# Side-chain swaps in a minibinder for 5-hydroxyisourate hydrolase

The target is bacterial 5-hydroxyisourate hydrolase, an enzyme of uric acid breakdown. The site spans several strands, including one near the chain's end, and their neighbouring loops.

Target sequence: MTGFLTTHVLDTANGAPAQGMRIELYRLDPERRLIKETVTNHDGRTDAQILPAAEFETGEYELVFHVGAWLDAQGHEAAKPRFLDQIPLRFGMSEQDHYHVPLLISPYGYSTYRGS

Starting binder: GFYITTNFPGPDEDSIVLMPELLMHMYQEGYISVDDFDELYEEFAPPEFKKYKDAFKKLFEKFSKENEGKEFTDYLKDLNKEARKIVEKIKNQ

Structure prediction before any mutation:
């Protein structure tokens, strides 16, 4: 199986996809290096795989979701600094496999999962 | 196997509804079946959320059947509304 990385961002407080969220992907090898940047589409997914098969390597990675900026764009008012501004998810991809790492968010909480 | 990570500041309604929404998303993406709900909820829900399990299970079963063939985002808003009604009903009992 060829490996690739995808995500899906859902705004659970409003029951809707999180459109327009900036996402960064870093490789940790061992220095933290930005390798991809994208924005979620109208469905809360990305138009292209975050890490497509042609570029996939096993290793250590970090997704960063810019939730604070997204909440600002939605008109969500909160005291500064926000409780959640950037949500980093660090994970290893040890196999050539499909990694789907979604984020379900509210202004003060989140959930993610990965099946293997 | 699979991994679930949650970050909840407390038992607010927004956090409580994350549990059935997370599990429904996993179902929609093909990682779990309806029969996995009880085990996953018991394993991953904070203790203070466990009183909602039976009602959320019924909601999960209803939505999985009624929305067969739809995308998750087509019914997420309705799922959220119904989950919040359950929280309001049970939270004050």
């Amino acid at each position: 199986m060829t490996g690739f990385l995808t995500t899906h961002v859902l705004d659970t407080a409003n029951g809707a996809p999180a459109q327009g969220m900036r996402i960064e992907l870093y490789r940790l090898d061992p220095e933290r290096r930005l390798i991809k940047e994208t924005v979620t589409n109208h469905d809360g997914r990305t138009d292209a795989q975050i890490l497509p098969a042609a570029e996939f390597e096993t290793g250590e990675y970090e997704l960063v979701f810019h939730v604070g900026a997204w909440l600002d764009a939605q008109g969500h008012e909160a005291a500064k600094p926000r409780f959640l501004d950037q949500i980093p998810l660090r994970f290893g991809m040890s196999e050539q496999d499909h990694y789907h790492v979604p984020l379900l968010i509210s202004p003060y909480g989140y959930s993610t999962y990965r099946g293997s | 196997g699979f991994y679930i990570t949650t970050n909840f500041p407390g038992p607010d309604e927004d956090s409580i509804v994350l549990m059935p929404e997370l599990l429904m998303h996993m179902y929609q993406e093909g990682y779990i079946s309806v029969d996995d709900f009880d085990e996953l909820y018991e394993e991953f829900a904070p203790p203070e959320f466990k009183k909602y399990k039976d009602a959320f299970k019924k909601l999960f079963e209803k939505f999985s059947k009624e929305n067969e063939g739809k995308e998750f985002t087509d019914y997420l808003k309705d799922l959220n509304k119904e989950a919040r009604k359950i929280v309001e009903k049970i939270k004050n009992q």

The binder's first strand pairs with target residues Tyr110 to Arg114, while its first and fourth helices cover the adjoining surface. All structures here are predicted, and every binding outcome is computed from them rather than measured. Each candidate is made from, and compared with, the working design, the best so far.

## L76D and K77M

In binder helix 4, Leu76 rests on target Leu10, Gly15 and Ala16, while Lys77 grazes Asn14 and Gly15. Is this candidate a stronger binder?

No, it is predicted to be weaker. No reliable pose emerges, but a charge against that nonpolar patch is plausibly costly.

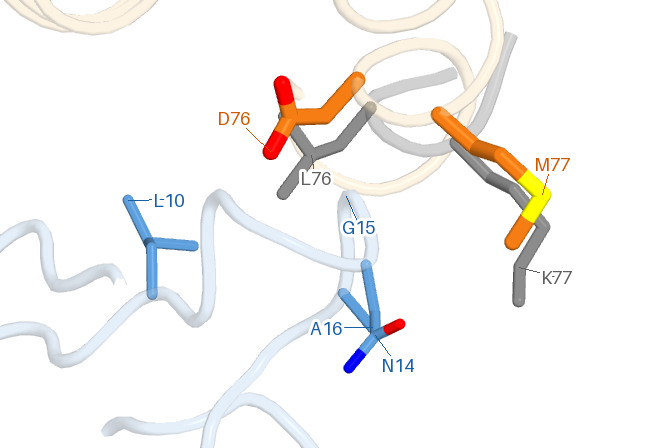
L76D and K77M, with old side chains gray, new ones orange, and target Leu10, Asn14, Gly15 and Ala16 blue. Throughout, dashed lines are the polar contacts of just the one model drawn; a bond that most other predictions lack is treated as absent in the text.

## Y31E and L76M

The binder's loop residue Tyr31 touches target His100, Tyr113 and Gly115, and its Leu76 covers the Leu10 patch. How does binding respond to these swaps?

Predicted binding improves, and both are carried forward. Glu31 hydrogen-bonds to target Ser116, while Met76 keeps leucine's contacts. The new bonds may explain the gain, though neither swap is tested alone.

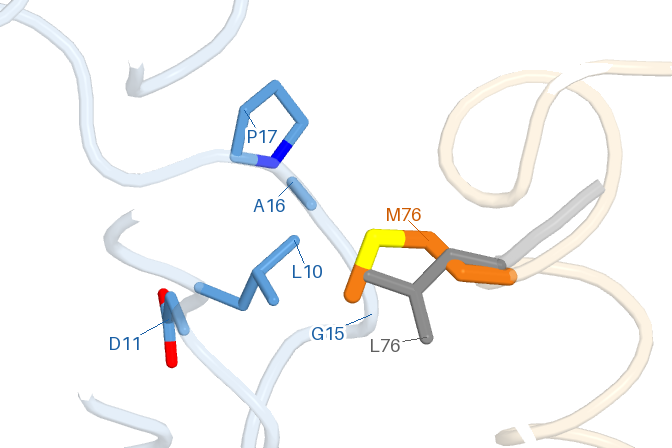
L76M beside target Leu10, Gly15 and Ala16.

## L18F and F72R

Leu18 in binder helix 1 lies against target Thr12, Leu104, Tyr110 and Ser111; Phe72 in helix 4 meets target Leu10. Would these swaps be a gain or a loss?

A large predicted loss. The complex cannot be placed reliably, so crowding at 18 and a misplaced charge at 72 are only possible causes.

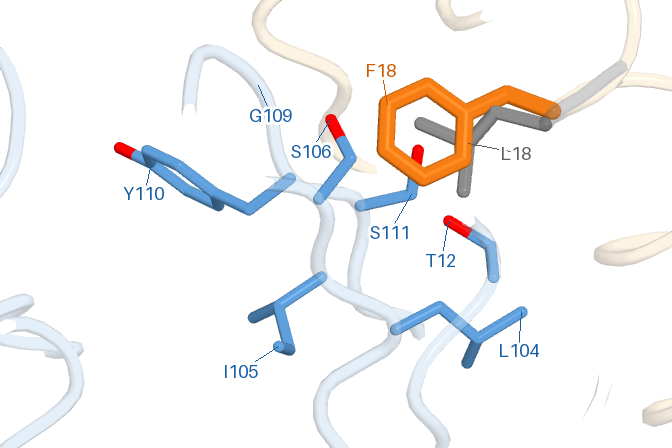
L18F among target Thr12, Leu104, Tyr110 and Ser111.

## N7Q and E31F

The binder's strand residue Asn7 pairs with target Tyr110, and its Glu31 bonds to Ser116. Are these swaps likely to make the binder stickier?

No, it is expected to be less sticky. Gln7 keeps the backbone pairing. Phe31 touches target Tyr113 and Gly115 but gives up the Ser116 bonds, a possible cause.

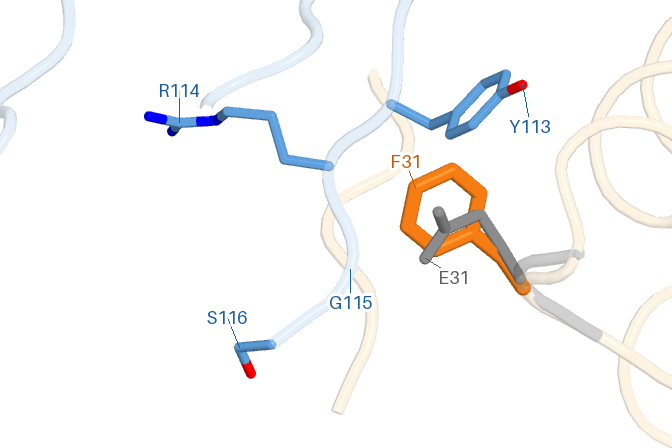
E31F near target Tyr113, Gly115 and Ser116.

## L18Y and N80P

Binder Leu18 sits by target Leu104, Tyr110 and Ser111, while Asn80 in helix 4 bonds to the target's Thr12 backbone. Does this candidate bind more strongly?

No, it is modelled as weaker. Tyr18 retains only target Thr12, and Pro80 makes no lasting contact. Binder Lys77 and Arg84 also lose hydrogen bonds, suggesting that proline distorts their helix.

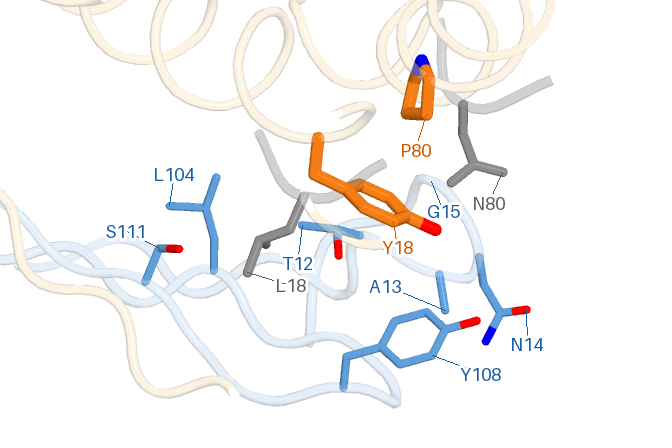
L18Y and N80P with target Thr12, Gly15, Leu104 and Ser111.

## D14V and F72M

Asp14 in binder helix 1 skims target Ala13, Ser106 and Pro107; binder Phe72 leans on Leu10. What happens to binding?

It is predicted to suffer. Val14 stays peripheral and Met72 only brushes target Leu10, which an aromatic ring may cover better.

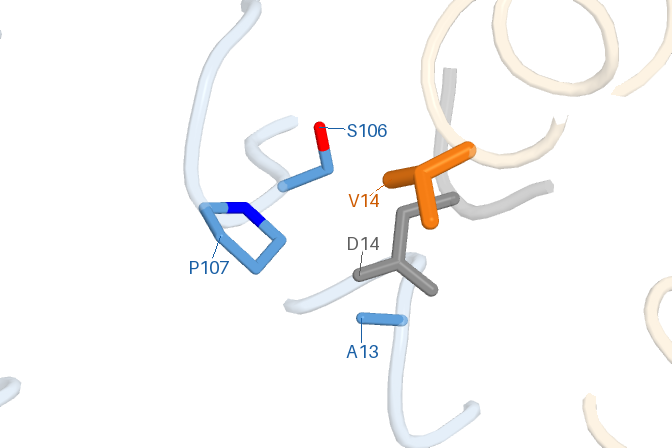
D14V near target Ala13, Ser106 and Pro107.

## E21D and L22I

In binder helix 1, Glu21 touches target Thr12, and Leu22 meets Leu104, Ser111 and Tyr113. Are these conservative swaps a gain or a loss?

A computed loss. Those contacts persist, but binder Tyr3 loses its backbone bond to target Arg114. Both replacements favor helices less, which might shift the fit.

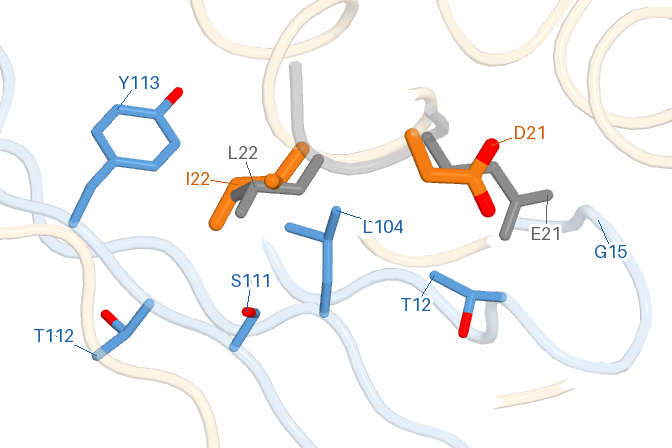
L22I and E21D with target Thr12, Leu104, Ser111 and Tyr113.

## T5G and H25M

The binder's strand residue Thr5 pairs with target Thr112, and His25 in helix 1 hydrogen-bonds to target His8 and Tyr113. Is this candidate likely to be stickier?

No, it is predicted to be far less sticky. Met25 fills the space without histidine's bonds, and binder Glu29 loses its salt bridge to target Arg45. Gly5 still pairs, but its flexibility may loosen the strand.

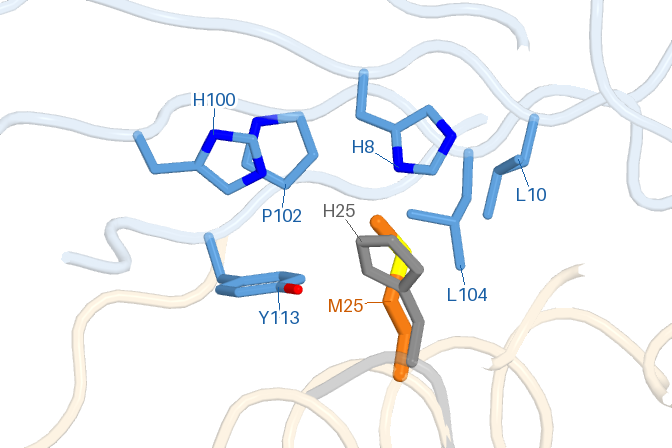
H25M among target His8, Leu10, Pro102 and Tyr113.

## E21F and H25E

Binder Glu21 touches target Thr12, while His25 nestles among target His8, Leu10, Pro102 and Tyr113. Is this variant a stronger binder?

No, predicted binding is weaker. Phe21 reaches more of the target, but Glu25 loses target His8 and Pro102. A carboxylate probably suits this partly nonpolar pocket poorly.

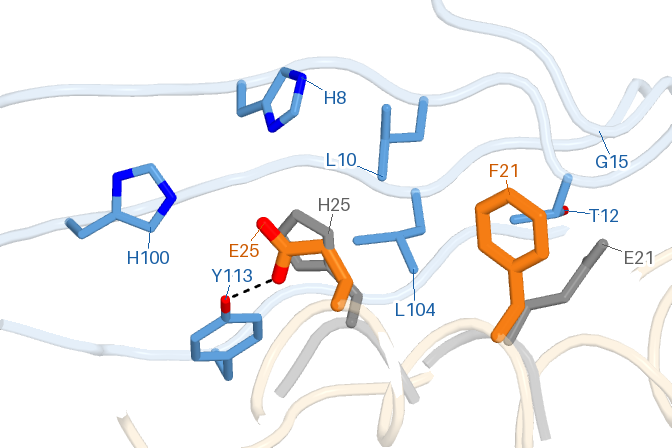
H25E and E21F with target His8, Leu10, Thr12 and Tyr113.

## P9A and G10K

In a binder loop, Pro9 touches target Phe83 and Tyr108, while Gly10 has no consistent partner. How does binding change?

It improves in the prediction, and both swaps join the working design. Ala9 keeps proline's contacts and adds a backbone bond to target Tyr108, which Lys10 also touches. Replacing proline frees a backbone NH, plausibly extending the strand pairing.

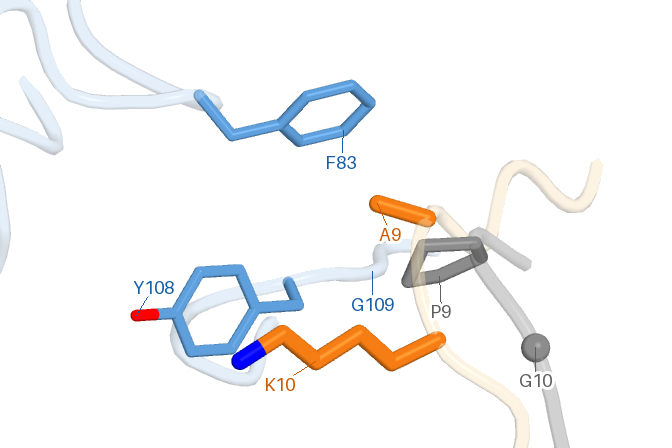
P9A and G10K beside target Phe83, Tyr108 and Gly109.

## K77D and R84P

From binder helix 4, Lys77 bonds to the target backbone at Asn14 and Gly15, and Arg84 does so at Ala13. Would these swaps bring a gain or a loss?

A large modelled loss. Those bonds vanish, probably because aspartate is short and lacks lysine's donor group, while proline cannot donate and strains helices.

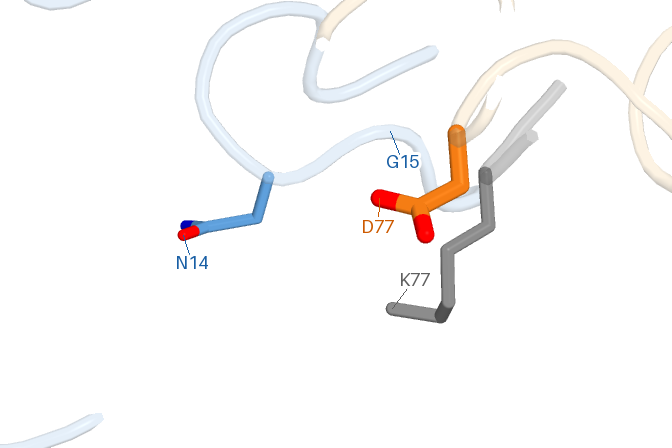
K77D beside target Asn14 and Gly15.

## E21M and H25F

Binder Glu21 rests on target Thr12, and His25 bonds to target His8 and Tyr113. Are these swaps likely to add stickiness?

No, predicted binding is about unchanged, so neither is kept. Met21 still touches target Thr12. Phe25 loses the hydrogen bonds but fills the pocket and reaches target Leu104, so ring packing may compensate. The salt bridge to target Arg45 also disappears, suggesting it is dispensable.

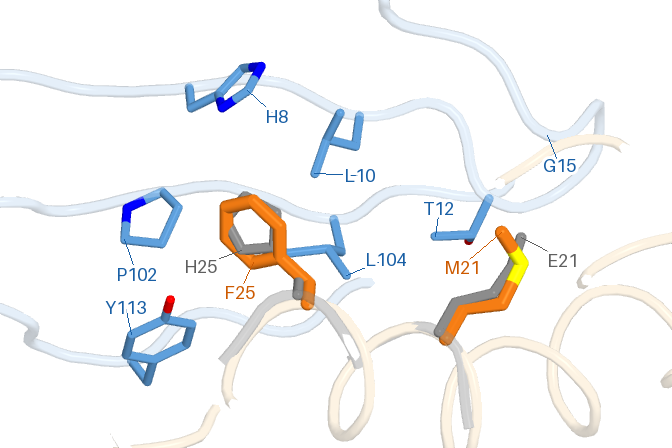
H25F and E21M with target His8, Thr12, Leu104 and Tyr113.

## L22Q and E31Y

Binder Leu22 contacts target Leu104, Ser111 and Tyr113, and Glu31 bonds to the target's Ser116 backbone. Is this candidate stronger?

No, it is computed to be weaker. Gln22 bonds to target Ser111 and Thr112 but leaves Leu104, while Tyr31 trades the Ser116 bond for packing. Either exchange could be responsible.

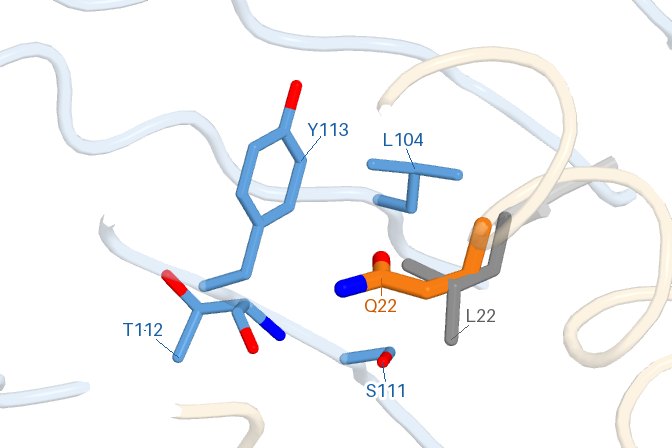
L22Q among target Leu104, Ser111, Thr112 and Tyr113.

## L22Y and K77T

Binder Leu22 lies against target Leu104 and Tyr113, while Lys77 holds the target backbone at Asn14 and Gly15. How does binding fare?

It is predicted to be impaired. Tyr22 keeps its neighbours and adds a bond to target Thr112, whereas Thr77 loses target Asn14. That loss, or tyrosine's bulk, may outweigh the addition.

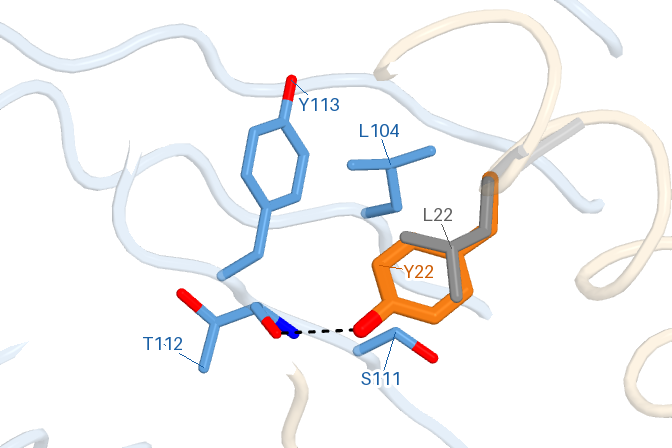
L22Y among target Leu104, Ser111, Thr112 and Tyr113.

## S15N and M26I

In binder helix 1, Ser15 grazes target Ser106 and Met26 touches target Tyr113. Is this pair a gain or a loss?

Neither, by prediction, and the working design stands. Asn15 bonds to target Ser106 and the Tyr108 backbone, while Ile26 keeps methionine's contact. The new bonds may merely replace bonds to water.

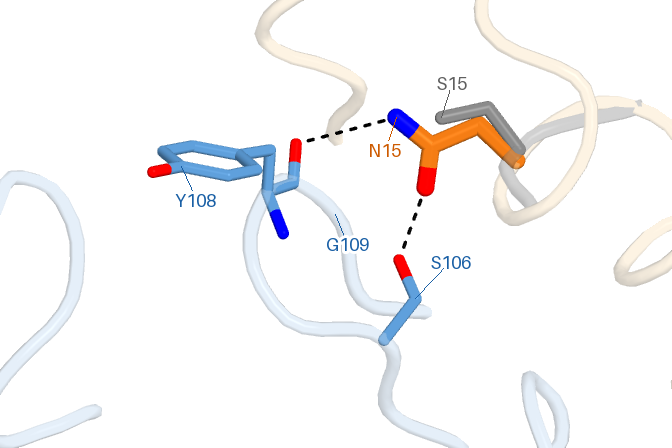
S15N near target Ser106, Tyr108 and Gly109.

## A9L and L18Q

Binder Ala9 touches target Phe83 and Tyr108, and Leu18 now rests on target Tyr110 and Ser111. Is this candidate likely to be stickier?

Yes, it is predicted to be far stickier, and it becomes the working design. Leu9 keeps alanine's contacts. Gln18 hydrogen-bonds to target Thr12, Ser106 and Ser111, and to the backbone of Leu104, Gly109 and Ser111. Its amide probably satisfies polar groups that leucine could only cover, though Leu9 may contribute too.

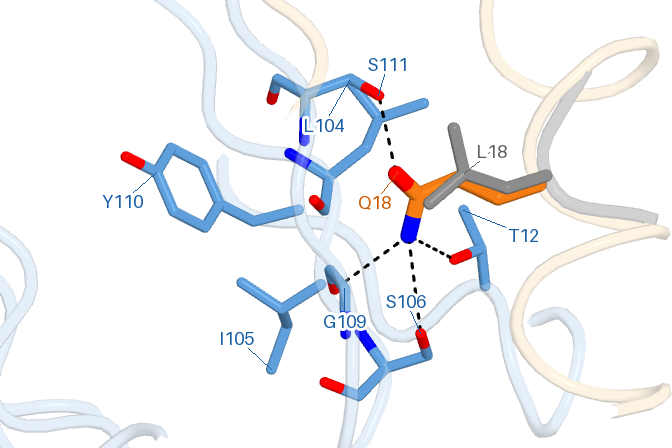
L18Q among target Thr12, Leu104, Ser106, Gly109 and Ser111.

## D14K and E21S

Binder Asp14 now sits against target Ala13 and Pro107, and Glu21 against Thr12. Does this variant bind more strongly?

No, it is modelled as much weaker. Lys14 has no stable partner, and although Ser21 still touches target Thr12, binder Gln18 no longer packs there. Helix 1 may be less well seated.

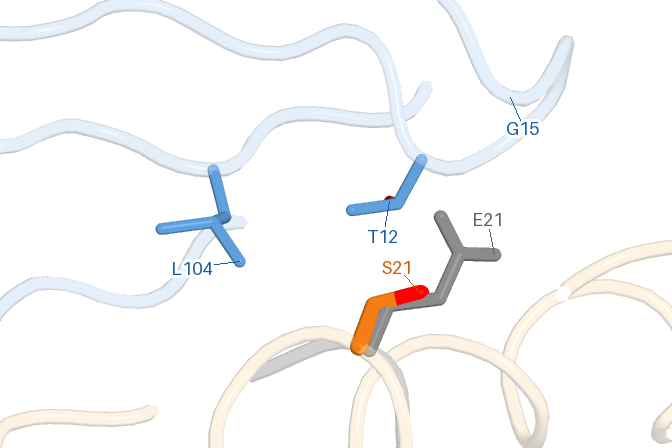
E21S near target Thr12, Gly15 and Leu104.

## N7R and D12N

Binder Asn7 pairs with target Tyr110, while the binder's loop residue Asp12 brushes Tyr108. What is the effect on binding?

Predicted binding stays about the same, and neither swap is kept. Both contacts persist, probably because one relies mainly on backbone and the other is marginal.

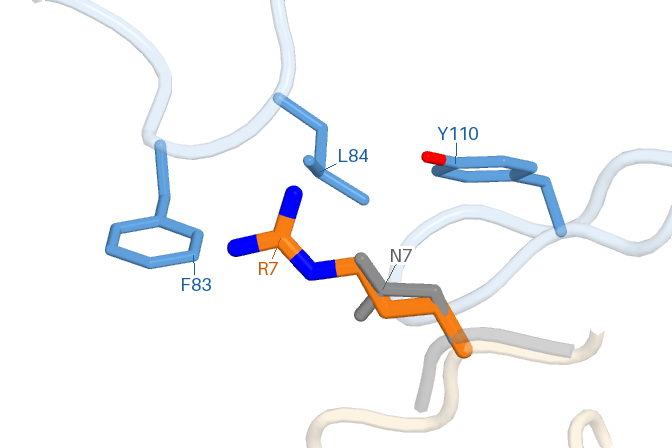
N7R beside target Phe83, Leu84 and Tyr110.

## What this target wants from a binder

The best design carries P9L, G10K, L18Q, Y31E and L76M. It is predicted to bind far better than the start, with a confidently modelled interface.

Final sequence: GFYITTNFLKPDEDSIVQMPELLMHMYQEGEISVDDFDELYEEFAPPEFKKYKDAFKKLFEKFSKENEGKEFTDYMKDLNKEARKIVEKIKNQ

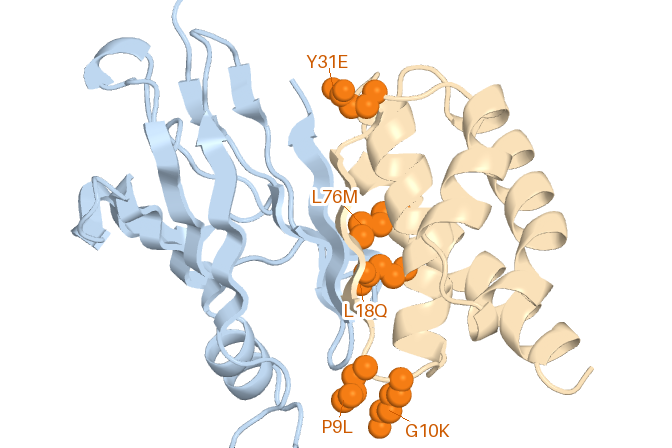
The final complex, with the target pale blue, the binder pale orange and side chains that differ from the start as orange spheres.

Because the swaps come in pairs, single-position preferences are inferences. The predictions favor backbone pairing from binder positions 3, 5, 7 and 9 along target Arg114 to Tyr108. Position 7 tolerates arginine, while leucine at 9 and lysine at 10 suit the surface around target Tyr108.

In binder helix 1, they favor glutamine at 18 for the polar pocket, leucine at 22 against target Leu104, and a histidine or phenylalanine ring at 25, with Asp14 and Glu21 in support. Beyond the helix, Glu31 supplies a hydrogen bond to the target's last residue. In helix 4, they favor nonpolar Phe72 and Met76 over target Leu10, with Lys77, Asn80 and Arg84 bonding to the target backbone from Thr12 to Gly15.

They disfavor glycine at binder position 5, aromatic rings at 18 or 31, charges at 25, 72 or 76, short side chains at 21 or 77, and proline in helix 4.